User: The target is a SiaC family regulatory phosphoprotein domain-containing protein from Cytophagales.

Target sequence: MISAINYKLNPAIYSIVAEDIIEPTSTTPFVKYDKRANCLTIKGTSTRKNMSLFYSQVLGDFKYGLRIKGSGELNLQLSKFGTSTLKVLFDLFRFIGKEQELGTQVRINWNVLGAEPEMIETVRDFAELFNLKLKIR

Starting minibinder: QKLSDSNRKALLEELDKASAEFFEKYKDFPTNTPASQKTLFKDADKMLEEATEKYAKESLPSGKPSPLEIDLARRFKKFMNFIIQADIDENN

Backbone model:
């Protein structure tokens, strides 16, 4: 059995594994990326400072998948997130907006379960600002 | 009511340019006092207002932003304020 460390250090072995999973902590979310479907799932709490480093690899992979496949799916269920995560999401949604203008098919599902009213308002602002088709649940 | 797609995109492009200019201009600005933090928020708001007015003058028959442009700019300011606050928190 190849250890998780070995396949993360070898990109060729990484391409054989179709999924990448990050387990949650009290301040960082569950993350699941399905490379074959280009489907990224982010669930839970995202309140640690400097979250750009946390997200950098998985968002890079998702963005690359959008450009190569012309499609993707983003599933969000963030109950709490801090300002560094908001900065990450702003940049991600700007990128998606530009890709959709180029014909890329991106499905975005946003589950607001457990979110505060201020968070729900922020999700609506994202949708309006970038003309995104969000499925809000 | 909403802005047309073309008007929304054109205004967002002007706001995006203004935000990028702001962050370049203030990249080394101090963030460790209430006065310096207040200046960041105030100057960012002013630069976005100027970008909105520039867009309206150049692109709208009236030369003035309508309530729809003002509302879109307000939503952009909200996000820019979150970004500024994140930079403050990360540096202090």
């Amino acid at each position: 059995m190849i250890s998780a460390i070995n396949y993360k250090l070898n990109p060729a072995i990484y391409s054989i594994v179709a999924e990448d999973i990050i387990e949650p902590t009290s301040t960082t979310p569950f993350v699941k990326y399905d490379k074959r479907a280009n489907c990224l799932t982010i669930k839970g709490t995202s309140t640690r400072k400097n979250m750009s480093l946390f997200y950098s690899q998985v968002l890079g992979d998702f963005k690359y998948g959008l450009r190569i496949k012309g499609s993707g799916e983003l599933n969000l269920q963030l109950s709490k997130f801090g300002t560094s995560t908001l900065k990450v999401l702003f940049d991600l949604f700007r990128f998606i907006g530009k890709e959709q203008e180029l014909g890329t098919q991106v499905r975005i599902n946003w589950n607001v379960l457990g979110a505060e009213p201020e968070m729900i308002e922020t999700v609506r602002d994202f949708a309006e600002l970038f003309n995104l088709k969000l499925k809000i649940r | 009511q909403k802005l047309s797609d073309s008007n929304r995109k054109a205004l967002l492009e002007e706001l995006d340019k203004a935000s990028a200019e702001f962050f370049e201009k203030y990249k080394d600005f101090p963030t460790n006092t209430p006065a310096s933090q207040k200046t960041l928020f105030k100057d960012a708001d002013k630069m976005l207002e100027e970008a909105t007015e520039k867009y309206a003058k150049e692109s709208l028959p009236s030369g003035k932003p309508s309530p729809l442009e003002i509302d879109l700019a307000r939503r952009f300011k909200k996000f820019m304020n979150f970004i500024i606050q994140a930079d403050i928190d990360e540096n202090n």

How does this design sit on the target?

Model: Binder helix 3 supplies most of the interface. Its L72, F76, F79, F82 and I83 cover a hydrophobic patch formed by target L86, F90, F126 and L129. Helix 1 lies alongside, pairing its D16 with target R94. Every structure and binding effect discussed here is computed, not measured.

User: What does D16->P/F76->N/E90->K do?

Model: It is predicted to diminish binding sharply, so the start remains the working design. Binder D16 pairs with target R94, F76 rests against target F90 and L129, and E90 meets target N50. The variant has no reliable pose. Proline may disrupt helix 1 and asparagine may suit the hydrophobic patch poorly, but the edits cannot be judged separately.

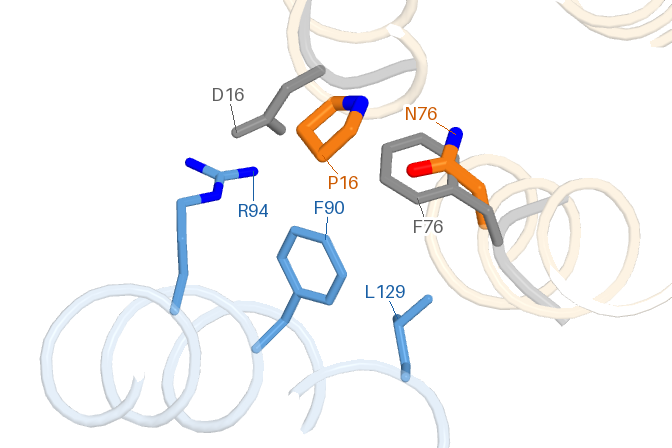
D16->P/F76->N laid onto the earlier pose, with old side chains gray, new ones orange and target F90, R94 and L129 blue. Dashes in these pictures mark polar contacts in a single prediction; the text follows the consensus of the predictions, so the two can differ.

User: What about F76->Y, in helix 3?

Model: This design is far superior by the score and becomes the working design. Tyrosine keeps phenylalanine's contacts with target F90 and L129, while binder F79 now also reaches target T122. The ring may settle the helix more favorably, but no hydrogen bond appears for the added hydroxyl, and the contacts hardly explain so large a gain.

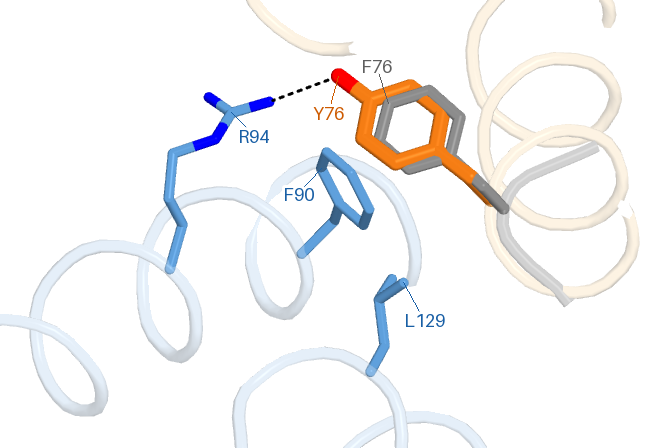
F76->Y beside target F90, R94 and L129.

User: How does F79->N/F82->Y/E90->H fare, all in helix 3?

Model: It underperforms badly in silico and is dropped. In the working design, F79 nestles among target F90, T122, D125, F126 and L129, F82 touches target L86, and E90 hydrogen-bonds to target S84. The variant cannot be placed with confidence. Losing the central ring is a plausible cause, though the other edits may contribute.

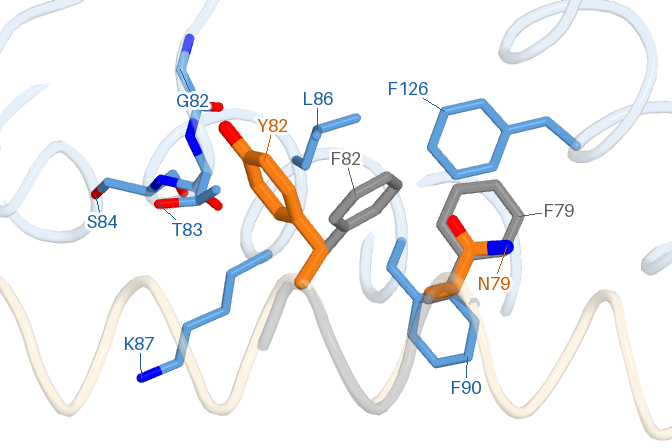
F79->N/F82->Y laid onto the earlier pose, near target L86, F90 and F126.

User: And K2->N/R8->W/D16->W?

Model: Predicted binding is about the same, so the working design stays. Binder loop residue 2 loses its faint contact with target E128 and N131. In helix 1, position 8 exchanges target N131 for D125 and E128, and position 16 trades its salt bridge for packing against target F90, R94, F126 and F130. The pose changes too, so the tryptophans may support an alternative fit.

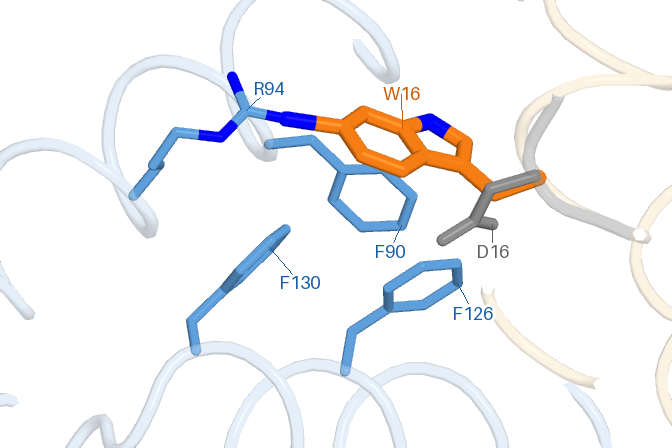
D16->W with target F90, R94, F126 and F130, the old binder laid onto the new pose.

User: What happens with S19->K, in helix 1?

Model: It is expected to be a much stronger binder and becomes the working design. Serine has no steady partner, whereas lysine reaches target F90, probably laying its long hydrocarbon stem against the ring. Binder R8 also gains hydrogen bonds to the backbone of target E128 and L129, and binder L12 meets target R94, although binder K9 loses its salt bridge to target E101.

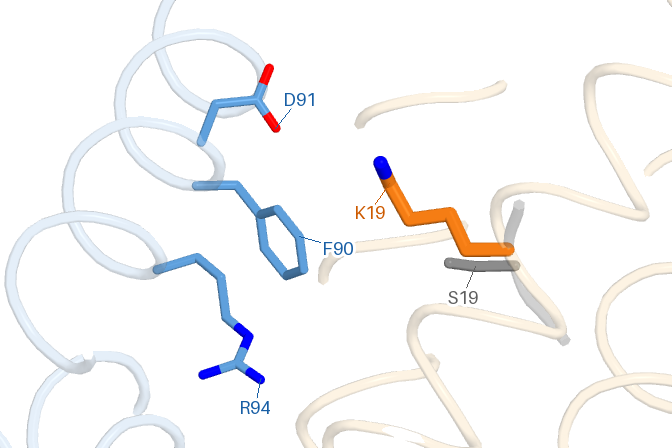
S19->K near target F90, D91 and R94.

User: How about L72->F/R75->K/F82->Q, along helix 3?

Model: Together they are predicted to boost binding, and all three enter the working design. Positions 72 and 82 still touch target L129 and L86 respectively, though 82 leaves target T83. Position 75 shifts its salt bridge from target D125 to E128. Binder D5 gains a hydrogen bond to target N131 and binder E13 pairs with target R94, while binder K2 and K78 lose salt bridges. No single edit can take the credit.

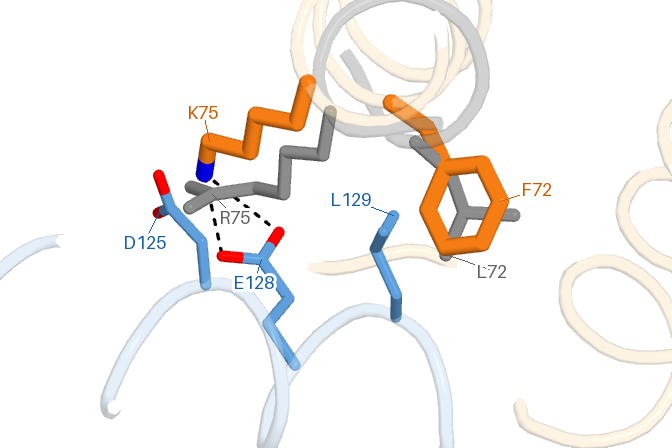
L72->F/R75->K with target D125, E128 and L129.

User: Does K78->N, in the same helix, change anything?

Model: It is roughly level by the score and is not kept. Lysine only grazes target E121, and asparagine finds no lasting partner, so there seems to be little to lose here.

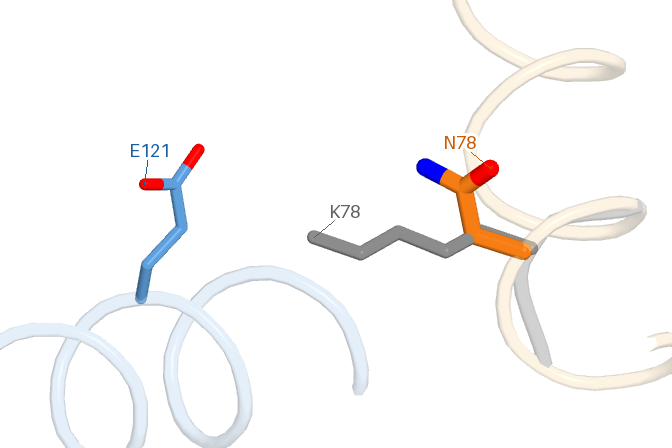
K78->N near target E121.

User: What about E90->N, near the end of helix 3?

Model: It performs about equally in silico, leaving the working design unchanged. Asparagine still meets target N50 but lacks glutamate's hydrogen bond to target S84, while binder K78 pairs with target E121. That hydrogen bond appears dispensable.

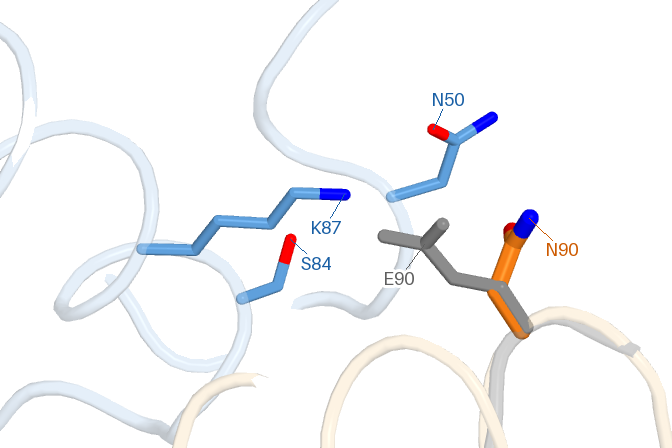
E90->N with target N50, S84 and K87.

User: And Q82->R, in helix 3?

Model: This design is expected to be a weaker binder, so glutamine stays. Arginine keeps the contact with target L86 and adds a hydrogen bond to target T122. Binder K78 gains a salt bridge to target E121, but binder D89 leaves target K49. Placing a bulky charge beside the hydrophobic patch may cost more than the new bonds return.

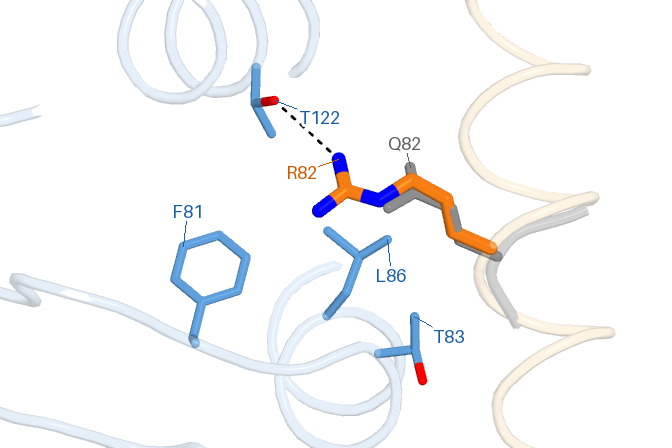
Q82->R among target F81, T83, L86 and T122.

User: What if K75->R restores the starting residue?

Model: Predicted binding hardly moves, and the working design keeps lysine. Where lysine forms a salt bridge with target E128 alone, arginine pairs with target D125 too and touches target L129. Either positive side chain seems to suit this acidic edge, which suggests the earlier triple edit owes its gain to position 72, 82 or both.

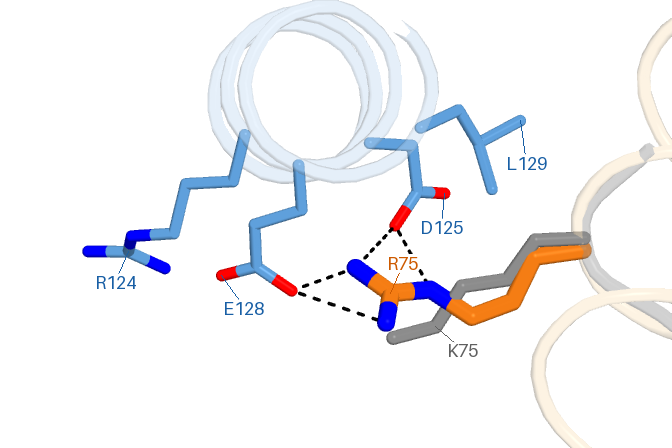
K75->R beside target R124, D125, E128 and L129.

User: How does R8->Y/I83->M/E90->N do?

Model: It is far inferior by the score and is set aside. In helix 1, Y8 keeps a backbone hydrogen bond to target L129 and adds one to target F130. In helix 3, M83 still meets target K87 and F90, while N90 loses the bond to target S84. Binder D5 and D89 lose their links to target N131 and K49. Since E90->N alone is neutral, suspicion falls on the other edits or the combination, though the contacts give no clear cause.

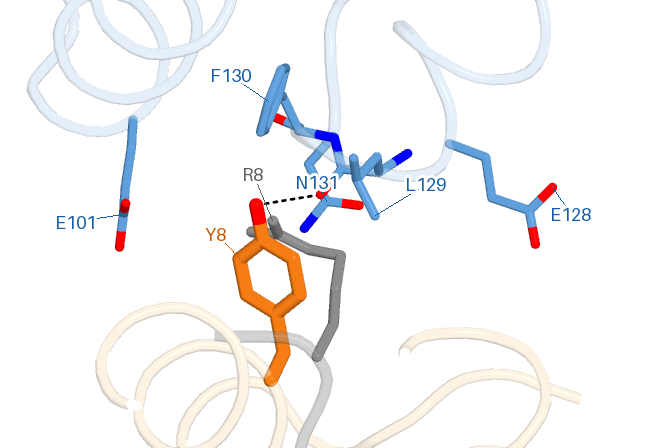
R8->Y with target E101, E128, L129, F130 and N131.

User: What does F79->Y do, midway along the helix 3 interface?

Model: It is expected to bind about as well, and phenylalanine stays. Tyrosine retains all the ring's packing partners and adds a hydrogen bond to target D125. Binder K19 and K78 gain salt bridges, while binder D89 leaves target K49. The new bond may merely repay the cost of taking the hydroxyl out of water.

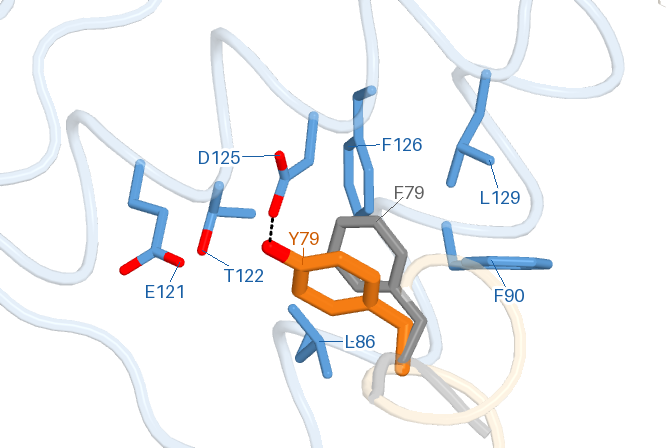
F79->Y among target L86, F90, T122, D125, F126 and L129.

User: And E90->A?

Model: The two designs are comparable by the score, so the edit is not adopted. Alanine only brushes target N50 and loses the hydrogen bond to target S84, which binder A86 now touches. This end of helix 3 again looks tolerant.

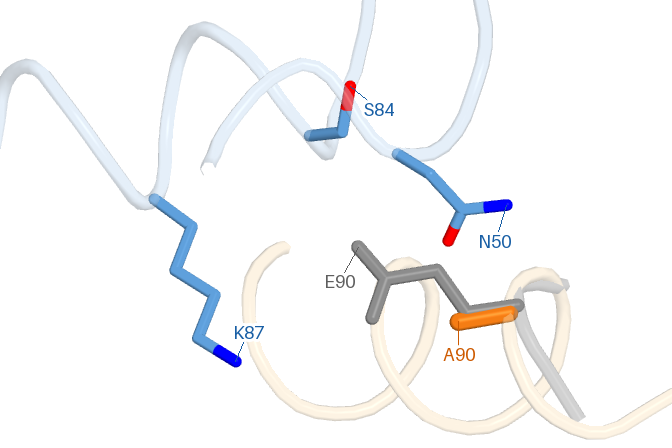
E90->A near target N50, S84 and K87.

User: How about E13->M, in helix 1?

Model: It roughly matches the working design in silico and is not carried forward. The salt bridge to target R94 disappears, and methionine makes no consistent contact. Binder D16 also pairs with that arginine, which may make E13 redundant.

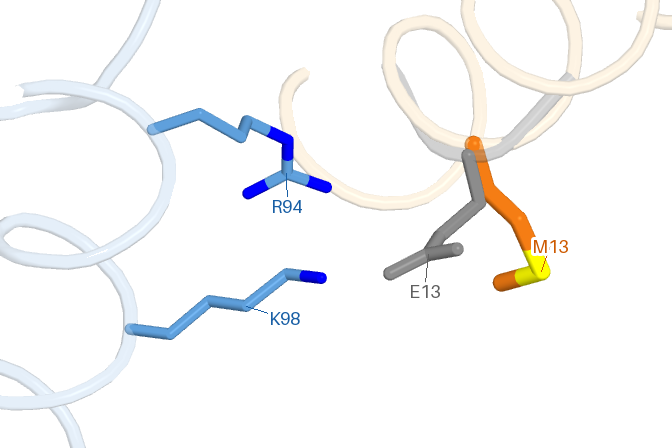
E13->M with target R94 and K98.

User: What comes of K19->R?

Model: Little change in binding is predicted, so lysine remains. Arginine likewise lies against target F90, and binder E90 gains a salt bridge to target K87. Both long, positive side chains apparently provide the reach that serine lacks.

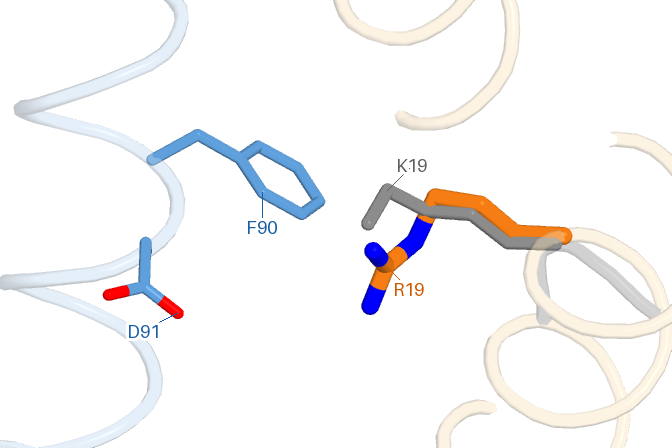
K19->R beside target F90 and D91.

User: And D87->Y, in helix 3?

Model: It is about even by the score, and the working design stands. Aspartate pairs with target K87, whereas tyrosine has no stable partner. Binder A86 and E90 take up contact with that lysine, perhaps compensating.

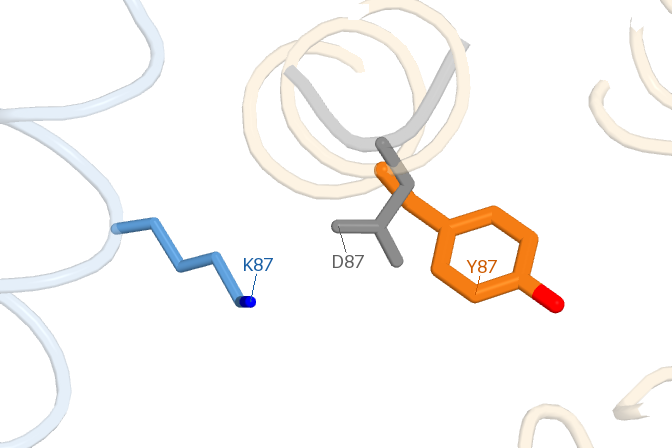
D87->Y near target K87.

User: Which design is best overall, and what does this target want from a binder?

Model: The best carries S19->K/L72->F/R75->K/F76->Y/F82->Q. It has a confidently modelled interface and is expected to be a much stronger binder than the start.

Its sequence: QKLSDSNRKALLEELDKAKAEFFEKYKDFPTNTPASQKTLFKDADKMLEEATEKYAKESLPSGKPSPLEIDFARKYKKFMNQIIQADIDENN

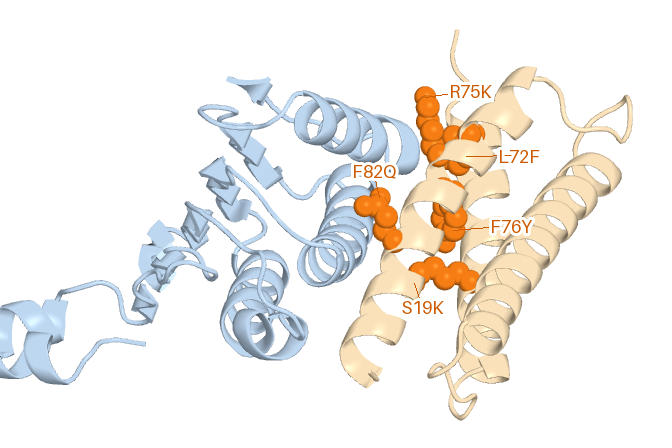
The whole final complex, with the target pale blue, the binder pale orange and side chains differing from the start as orange spheres.

The predictions favor an aromatic core on helix 3 over target F90, F126 and L129: tyrosine at binder 76 and phenylalanine or tyrosine at 79, flanked in the best design by F72 and I83. On helix 1, they favor lysine or arginine at 19, long enough to reach target F90.

Around that core, either lysine or arginine at binder 75 suits target D125 and E128, and glutamine is preferred to arginine at binder 82. The best design also keeps R8 against the target backbone and D16 against target R94. Binder positions 13, 78, 87 and 90 tolerate the single edits tried, so an individual polar contact at the rim seems to count for little.

The predictions argue for caution with proline in helix 1, small polar residues at binder 76 or 79, and changing binder 8 and 83 together, although each of those warnings rests on combined edits.